The binder covers a mixed surface on an ASCH domain-containing protein from Bacteroidales: a hydrophobic patch of phenylalanine, leucine and valine side chains, bordered by charged helices and an acidic loop. Every structure and every effect on binding described here is computed, not measured.

Target sequence: MKIKVEGKEVEAYNLLMRKEYAMDIVSGKKTLEIREFKSHYVDMFTDKEQLKKNEELRKAGRVDECVEPFKSVSYVRFHNYDYSWILDVKIDEIGLSTMCQEDIEELAEAFNFHDYDKEWQLFEHLEDDEKPLFYWLHIKEIVSRKGI

Starting minibinder, 76 residues: NEEKEEKLLEKIEELMEEFEETEDPVRIWKLAVDLYDLLNYFKGSDDEELKEIRKMARKEIVSIFKNLGFPLNSKQ

A model of the two together, with the target as the first chain:
Amino acid sequence: MKIKVEGKEVEAYNLLMRKEYAMDIVSGKKTLEIREFKSHYVDMFTDKEQLKKNEELRKAGRVDECVEPFKSVSYVRFHNYDYSWILDVKIDEIGLSTMCQEDIEELAEAFNFHDYDKEWQLFEHLEDDEKPLFYWLHIKEIVSRKGI
Amino acid sequence: NEEKEEKLLEKIEELMEEFEETEDPVRIWKLAVDLYDLLNYFKGSDDEELKEIRKMARKEIVSIFKNLGFPLNSKQ
Repeated sequence: MKIKVEGKEVEAYNLLMRKEYAMDIVSGKKTLEIREFKSHYVDMFTDKEQLKKNEELRKAGRVDECVEPFKSVSYVRFHNYDYSWILDVKIDEIGLSTMCQEDIEELAEAFNFHDYDKEWQLFEHLEDDEKPLFYWLHIKEIVSRKGI
Repeated sequence: NEEKEEKLLEKIEELMEEFEETEDPVRIWKLAVDLYDLLNYFKGSDDEELKEIRKMARKEIVSIFKNLGFPLNSKQ
């Protein structure tokens, strides 16, 4: 979708969020947003043209030139169901990880992310190859707020 | 229910056969996503055979996504 940032229209992801989590973003308590790896988010975040380009590069033996096939969208509009509040943010990184200890520790180190303890406990008993995949979006800054 | 499980297992087998027949990376990506969605139906099952199928299929999905260029690396 398009949103307005400093008088320019930019592309943004459009995502539902509970107000309490949005308030954590506003306060600076939350800088990493997590979304389950499922068809809806896969379709939203994946750059299909880059998938094709990566295949051409791989066939040509140019694997080191492959680029992560995420869309080049740098903004997110968070909102509730009826749009009574809106929170627009800039993101500087998107990734795909597993809920395994190594990946969680990598995120903690890179982004000072420590809110995983409760969710980690839910999956701790699973073997690493049974732990869920998830997307993460690193929130760099708030660009606009309405009703929140 | 056993009838639903049987149909889901048949669908998984069909998806695995399509993986062998396609070279289109967009189709491979869609198949991997569809397979992962089906594995969520078996989440929480205590059937040992279903656990093994889920484990094997998940390993294949992770491998496919790495080959497509996604940075899925728990051992960097």

The binder meets this surface with its second and third helices and its C-terminal tail. Each variant is made from the working design, meaning the best one so far, and is compared with it.

## Variant 1

Q: Binder loop residue K43 only grazes target F123. What does K43->V do?

A: The ranking hardly moves, and the mutation is not kept. Valine brushes target L126 in a shifted pose, so both side chains seem peripheral to the interface.

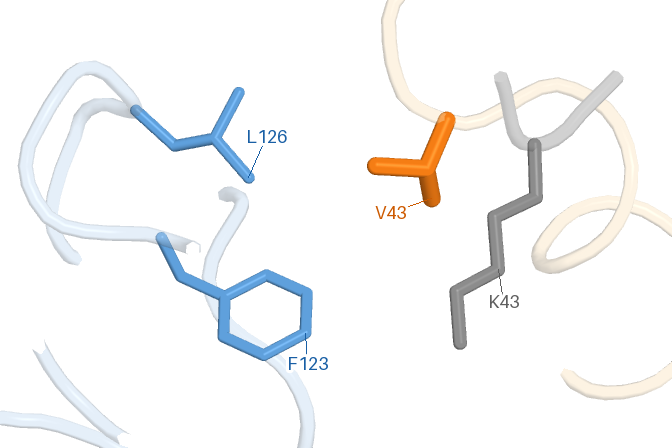
K43->V near target F123 and L126, with the old side chain gray, the new one orange and target residues blue. Dashes in these pictures mark polar contacts in a single prediction; the description keeps to bonds found in a majority of the models.

## Variant 2

Q: In the binder's tail, G69 lightly touches target N54, E68 and P69, while K75 rests against target E102. How does G69->L/K75->R fare?

A: It ranks lower and is dropped. The binder cannot be placed reliably, so there are no contacts to show which mutation is responsible.

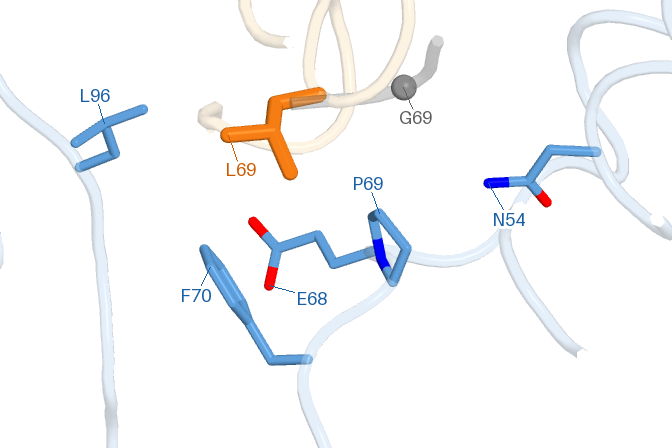
G69->L among target N54, E68, P69, F70 and L96.

## Variant 3

Q: Binder R58 hydrogen-bonds to the backbone of target D129 and K131, L68 contacts target L51 and N54, and F70 lies against target P69, F70 and L96. What follows from R58->P/L68->I/F70->R?

A: The modelled interaction gets much weaker, with no dependable pose. Proline may disrupt helix 3, and arginine brings charge to a hydrophobic patch, but the effects cannot be separated.

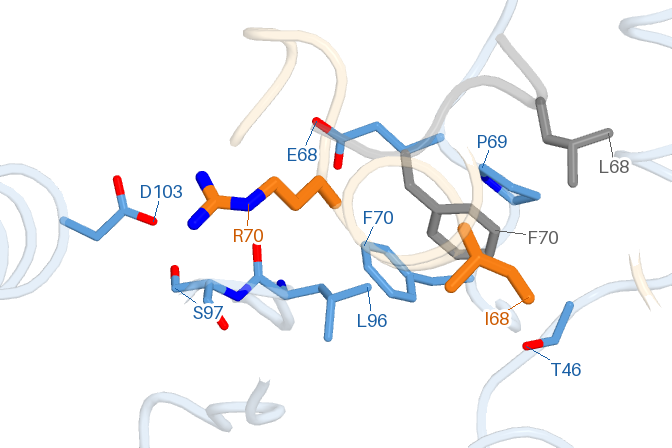
L68->I/F70->R laid onto the earlier pose, near target T46, P69, F70 and L96.

## Variant 4

Q: Binder E23 has no lasting partner, R54 hydrogen-bonds to the backbone of target E130, and L72 leans on target L96. Where does E23->R/R54->Y/L72->A rank?

A: Lower than the working design. R23 and Y54 find no stable contact, A72 only skims target E68 and L96, and the pose shifts. The lost hydrogen bond and reduced hydrophobic bulk may both contribute.

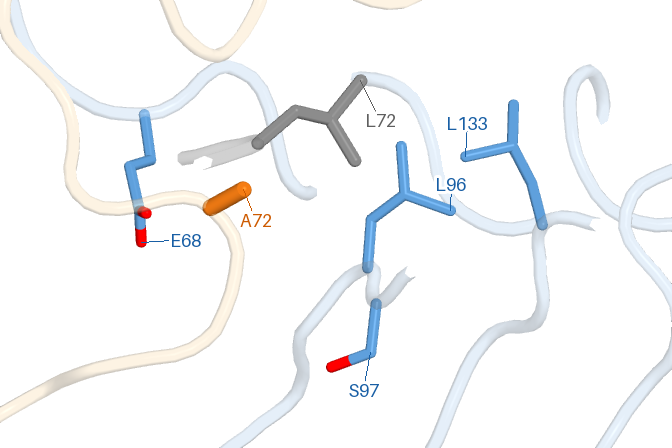
L72->A beside target E68, L96, S97 and L133.

## Variant 5

Q: Binder R58 holds the backbone of the target's acidic loop, and binder F70 sits on the hydrophobic patch. What about R58->L/F70->W?

A: The pair is predicted to diminish binding greatly, and no trustworthy pose emerges. Leucine's side chain cannot donate hydrogen bonds, and tryptophan may be too bulky; either could be the cause.

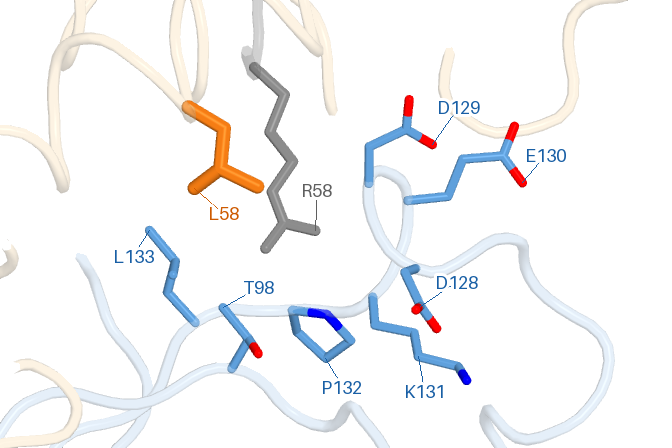
R58->L laid onto the earlier pose, with target T98 and D128 through L133.

## Variant 6

Q: Binder F65 contacts target F37, and G69 grazes target N54, E68 and P69. What does F65->W/G69->F change?

A: The rank is about level, so the working design stays. In a shifted pose, W65 meets target L96 and S97, and F69 meets target L51, P69, F70 and L96. Contacts lost by binder V26 and W29 may offset these gains.

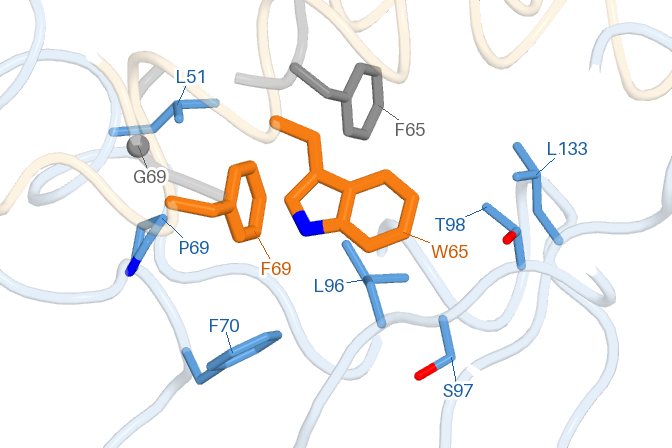
F65->W/G69->F with target L51, P69, F70, L96 and S97.

## Variant 7

Q: Y36, in binder helix 2, presses against target F37 and L133 and hydrogen-bonds to the latter's backbone. What is the effect of Y36->R?

A: This single mutation ranks far lower and leaves the pose uncertain. Arginine can donate hydrogen bonds, but it probably cannot replace an aromatic ring against two hydrophobic side chains.

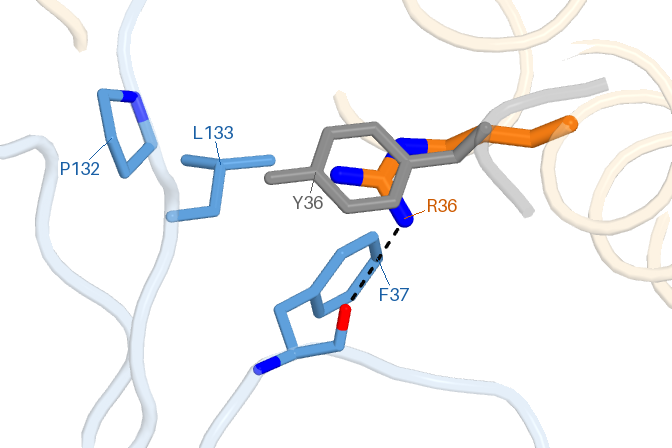
Y36->R beside target F37, P132 and L133.

## Variant 8

Q: K55, in binder helix 3, forms a salt bridge with target E127 and touches D129; binder P71 rests on target E68 and F70. How does K55->E/P71->D compare?

A: Predicted binding is sharply diminished, with no reliable placement. Both mutations put acids near target acids, so repulsion at either site is plausible.

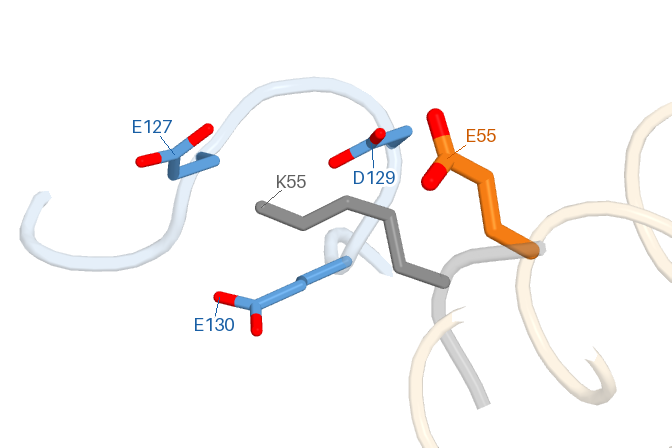
K55->E laid onto the earlier pose, near target E127, D129 and E130.

## Variant 9

Q: Binder Y36 engages target F37 and L133, D37 brushes target K38 and S39, and P71 meets target E68 and F70. What happens with Y36->V/D37->K/P71->I?

A: The modelled interaction gets far weaker, and the pose is unresolved. Losing the tyrosine could be enough, judging by Y36->R, although a lysine near target K38 may also hurt.

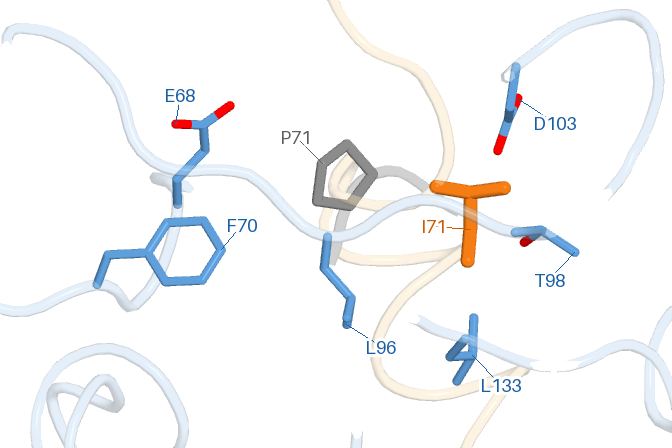
P71->I with target E68, F70, L96 and D103.

## Variant 10

Q: Binder E23 lies in a loop with no persistent target contact. What does E23->Y do?

A: Predicted binding is essentially unchanged, and the mutation is left behind. Tyrosine finds no partner either, which likely explains the result. Elsewhere, binder N73 gains a hydrogen bond to target E106.

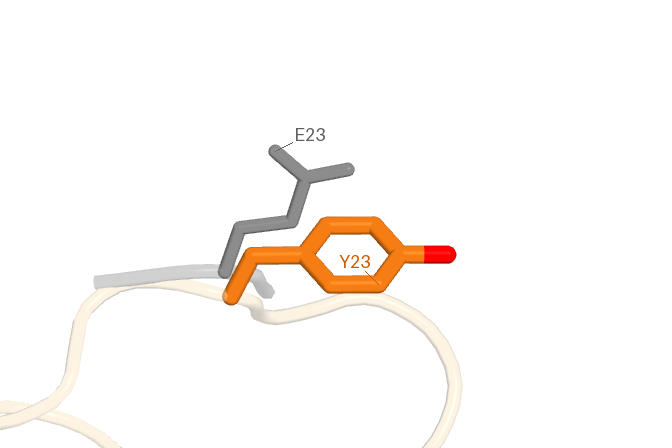
E23->Y, with no target residue close enough to draw.

## Variant 11

Q: The binder's K75 lies against target E102. How does K75->D fare?

A: It is predicted to boost binding and enters the working design. The contacts do not explain why, since D75 sits near the like charge of target E102. Binder N73 gains a hydrogen bond to target E106, but that also appears with E23->Y, without benefit.

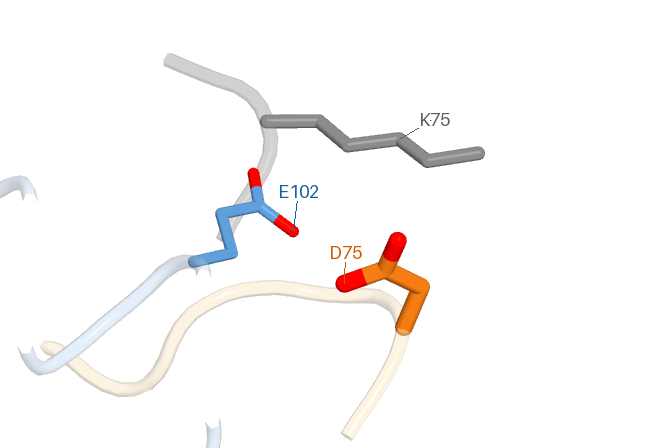
K75->D beside target E102, with the old binder laid onto the new pose.

## Variant 12

Q: Binder K43 now grazes target E130, K51 in helix 3 has no regular partner, and L72 contacts target L96 and S97. What comes of K43->E/K51->F/L72->I?

A: The variant ranks lower. E43 makes no stable contact, F51 skims target L126, and I72 meets target L96 and L133. Binder Y36 loses its packing against target L133, a possible cost that cannot be traced to one mutation.

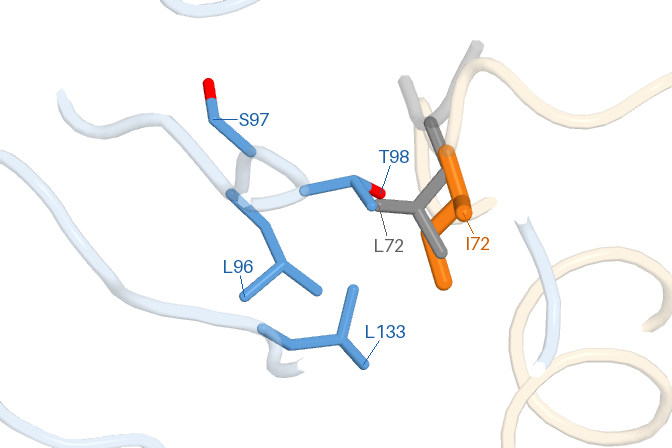
L72->I with target L96, S97, T98 and L133.

## Variant 13

Q: W29, in binder helix 2, spans target V42, D43, T46, K48 and L51, while G69 brushes target N54, R58, E68 and P69. What does W29->Y/G69->S do?

A: It makes the modelled interaction much weaker. Y29 retains target V42, T46 and L51 and hydrogen-bonds to T46, while S69 reaches target E93 and W136. The shifted pose costs binder Y36 its hydrogen bond. The smaller ring may seat helix 2 less well, though serine could share the blame.

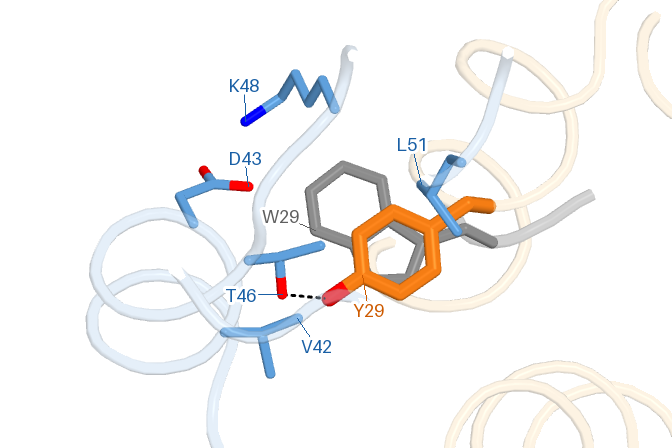
W29->Y among target V42, D43, T46, K48 and L51.

## Variant 14

Q: L39, in binder helix 2, makes no sustained target contact, and F65, in helix 3, touches target F37. Where does L39->I/F65->A rank?

A: Higher, and both mutations are carried forward. Neither new residue holds onto the target, but binder W29 and V33 now reach target F37, and W29 also gains target L96 while losing D43 and K48. Removing the phenyl ring may let helix 2 settle onto the patch, although I39 could contribute.

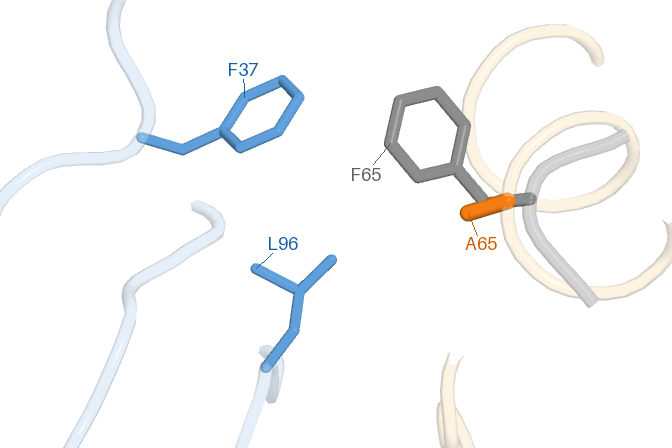
F65->A near target F37 and L96.

## Variant 15

Q: Binder F70 now nestles among target L51, P69, F70 and L96. What is the result of F70->L?

A: Predicted binding is greatly diminished, and no convincing pose remains. Leucine is hydrophobic too, so the site probably depends on the size and flat shape of the ring.

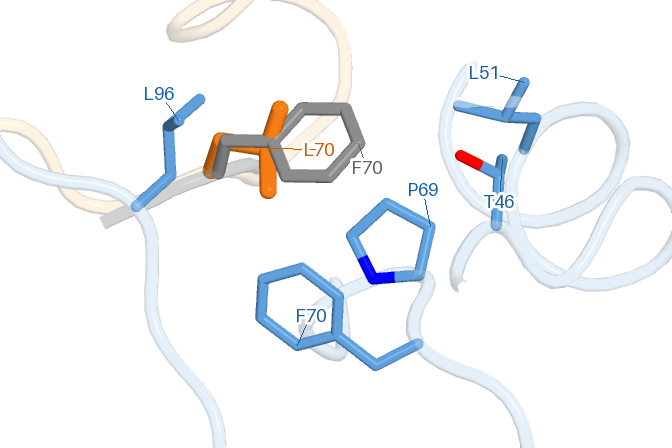
F70->L with target T46, L51, P69, F70 and L96.

## Variant 16

Q: Binder E23 grazes target K59, R58 bonds to the backbone of target D129 and K131, and L68 contacts target L51 and N54. How about E23->M/R58->E/L68->I?

A: This combination ranks far lower and cannot be positioned with confidence. Glutamate cannot replace arginine as a hydrogen-bond donor and likely repels the acidic loop, though the other mutations are not ruled out.

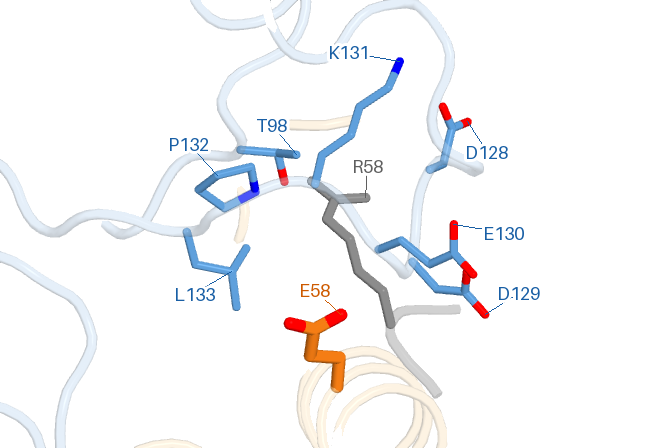
R58->E beside target T98 and D128 through L133.

## Variant 17

Q: Binder D37 lightly touches target F37, K38 and S39, P71 rests on target E68 and F70, and L72 on target L96 and S97. What follows from D37->E/P71->N/L72->F?

A: The modelled interaction gets stronger, and all three join the working design. E37 lies along target K38 and hydrogen-bonds to the S39 backbone. N71 hydrogen-bonds to target E68, F72 covers target L96, S97, T98 and L133, and the binder backbone at N73 and S74 bonds to target D103. Longer reach and a better-seated tail may both help, but no mutation is tested alone.

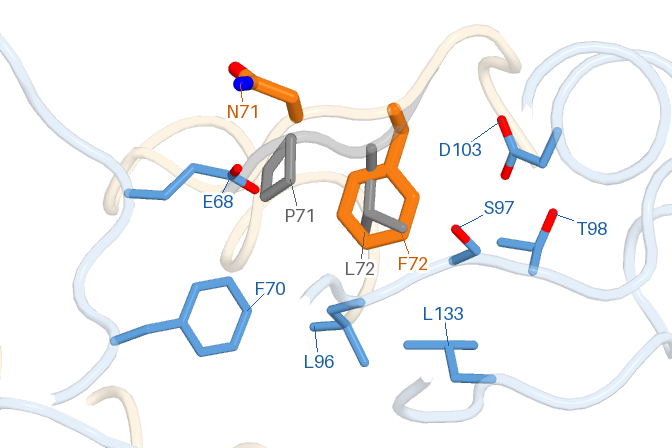
P71->N/L72->F with target E68, L96, S97, T98, D103 and L133.

## Variant 18

Q: Binder W29 now covers target F37, V42, T46, L51 and L96, while R58 bonds to the backbone of target D128 and K131. What does W29->S/R58->F do?

A: It is predicted to diminish binding. S29 merely brushes target L51, and F58 touches target D129 without the hydrogen bonds. Binder K55 also loses its salt bridge to target E127. New polar contacts elsewhere apparently fail to compensate.

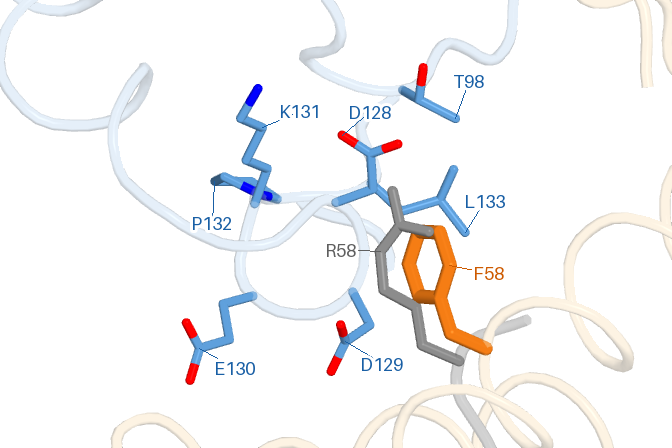
R58->F with target T98 and D128 through L133.

## Variant 19

Q: K11, in binder helix 1, has no consistent contact with the target. How does K11->R compare?

A: It ranks about the same and is not adopted. Arginine keeps the charge and also stays off the target. Binder Q76 loses contact with target D128 and D129, seemingly at little cost.

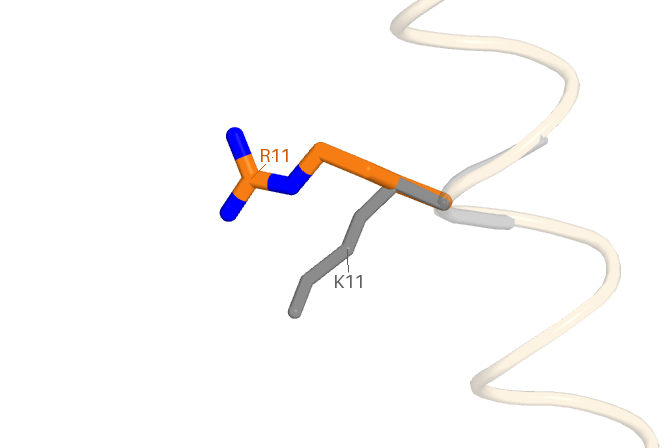
K11->R, with no target residue near enough to show.

## The final design

The best design is variant 17, which carries D37->E/L39->I/F65->A/P71->N/L72->F/K75->D. It ranks far higher than the start, and its interface is predicted with confidence.

Final sequence: NEEKEEKLLEKIEELMEEFEETEDPVRIWKLAVDLYELINYFKGSDDEELKEIRKMARKEIVSIAKNLGFNFNSDQ

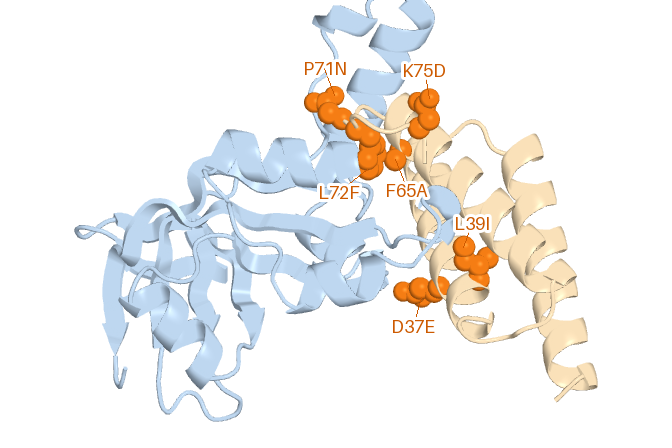
The final complex, with the target pale blue, the binder pale orange and side chains that differ from the start as orange spheres.

The predictions favor aromatic binder residues on the hydrophobic patch: tyrosine at 36 against target F37 and L133, phenylalanine at 70 against target P69, F70 and L96, and tryptophan at 29 across target F37, V42, T46, L51 and L96. Single mutations support the first two, while the case for W29 rests on paired changes. At the target's acidic loop, they favor positive side chains at binder 54, 55 and especially 58, where arginine hydrogen-bonds to the target backbone.

Around this core, the favored binder has glutamate at 37, asparagine at 71 and phenylalanine at 72, supported as a group, and alanine at 65 paired with isoleucine at 39. Aspartate at 75 helps for reasons the contacts leave open. The changes to avoid, by these predictions, are shrinking or replacing the rings at binder 29, 36 and 70, giving up binder R58, and pointing acids at the target's acidic loop.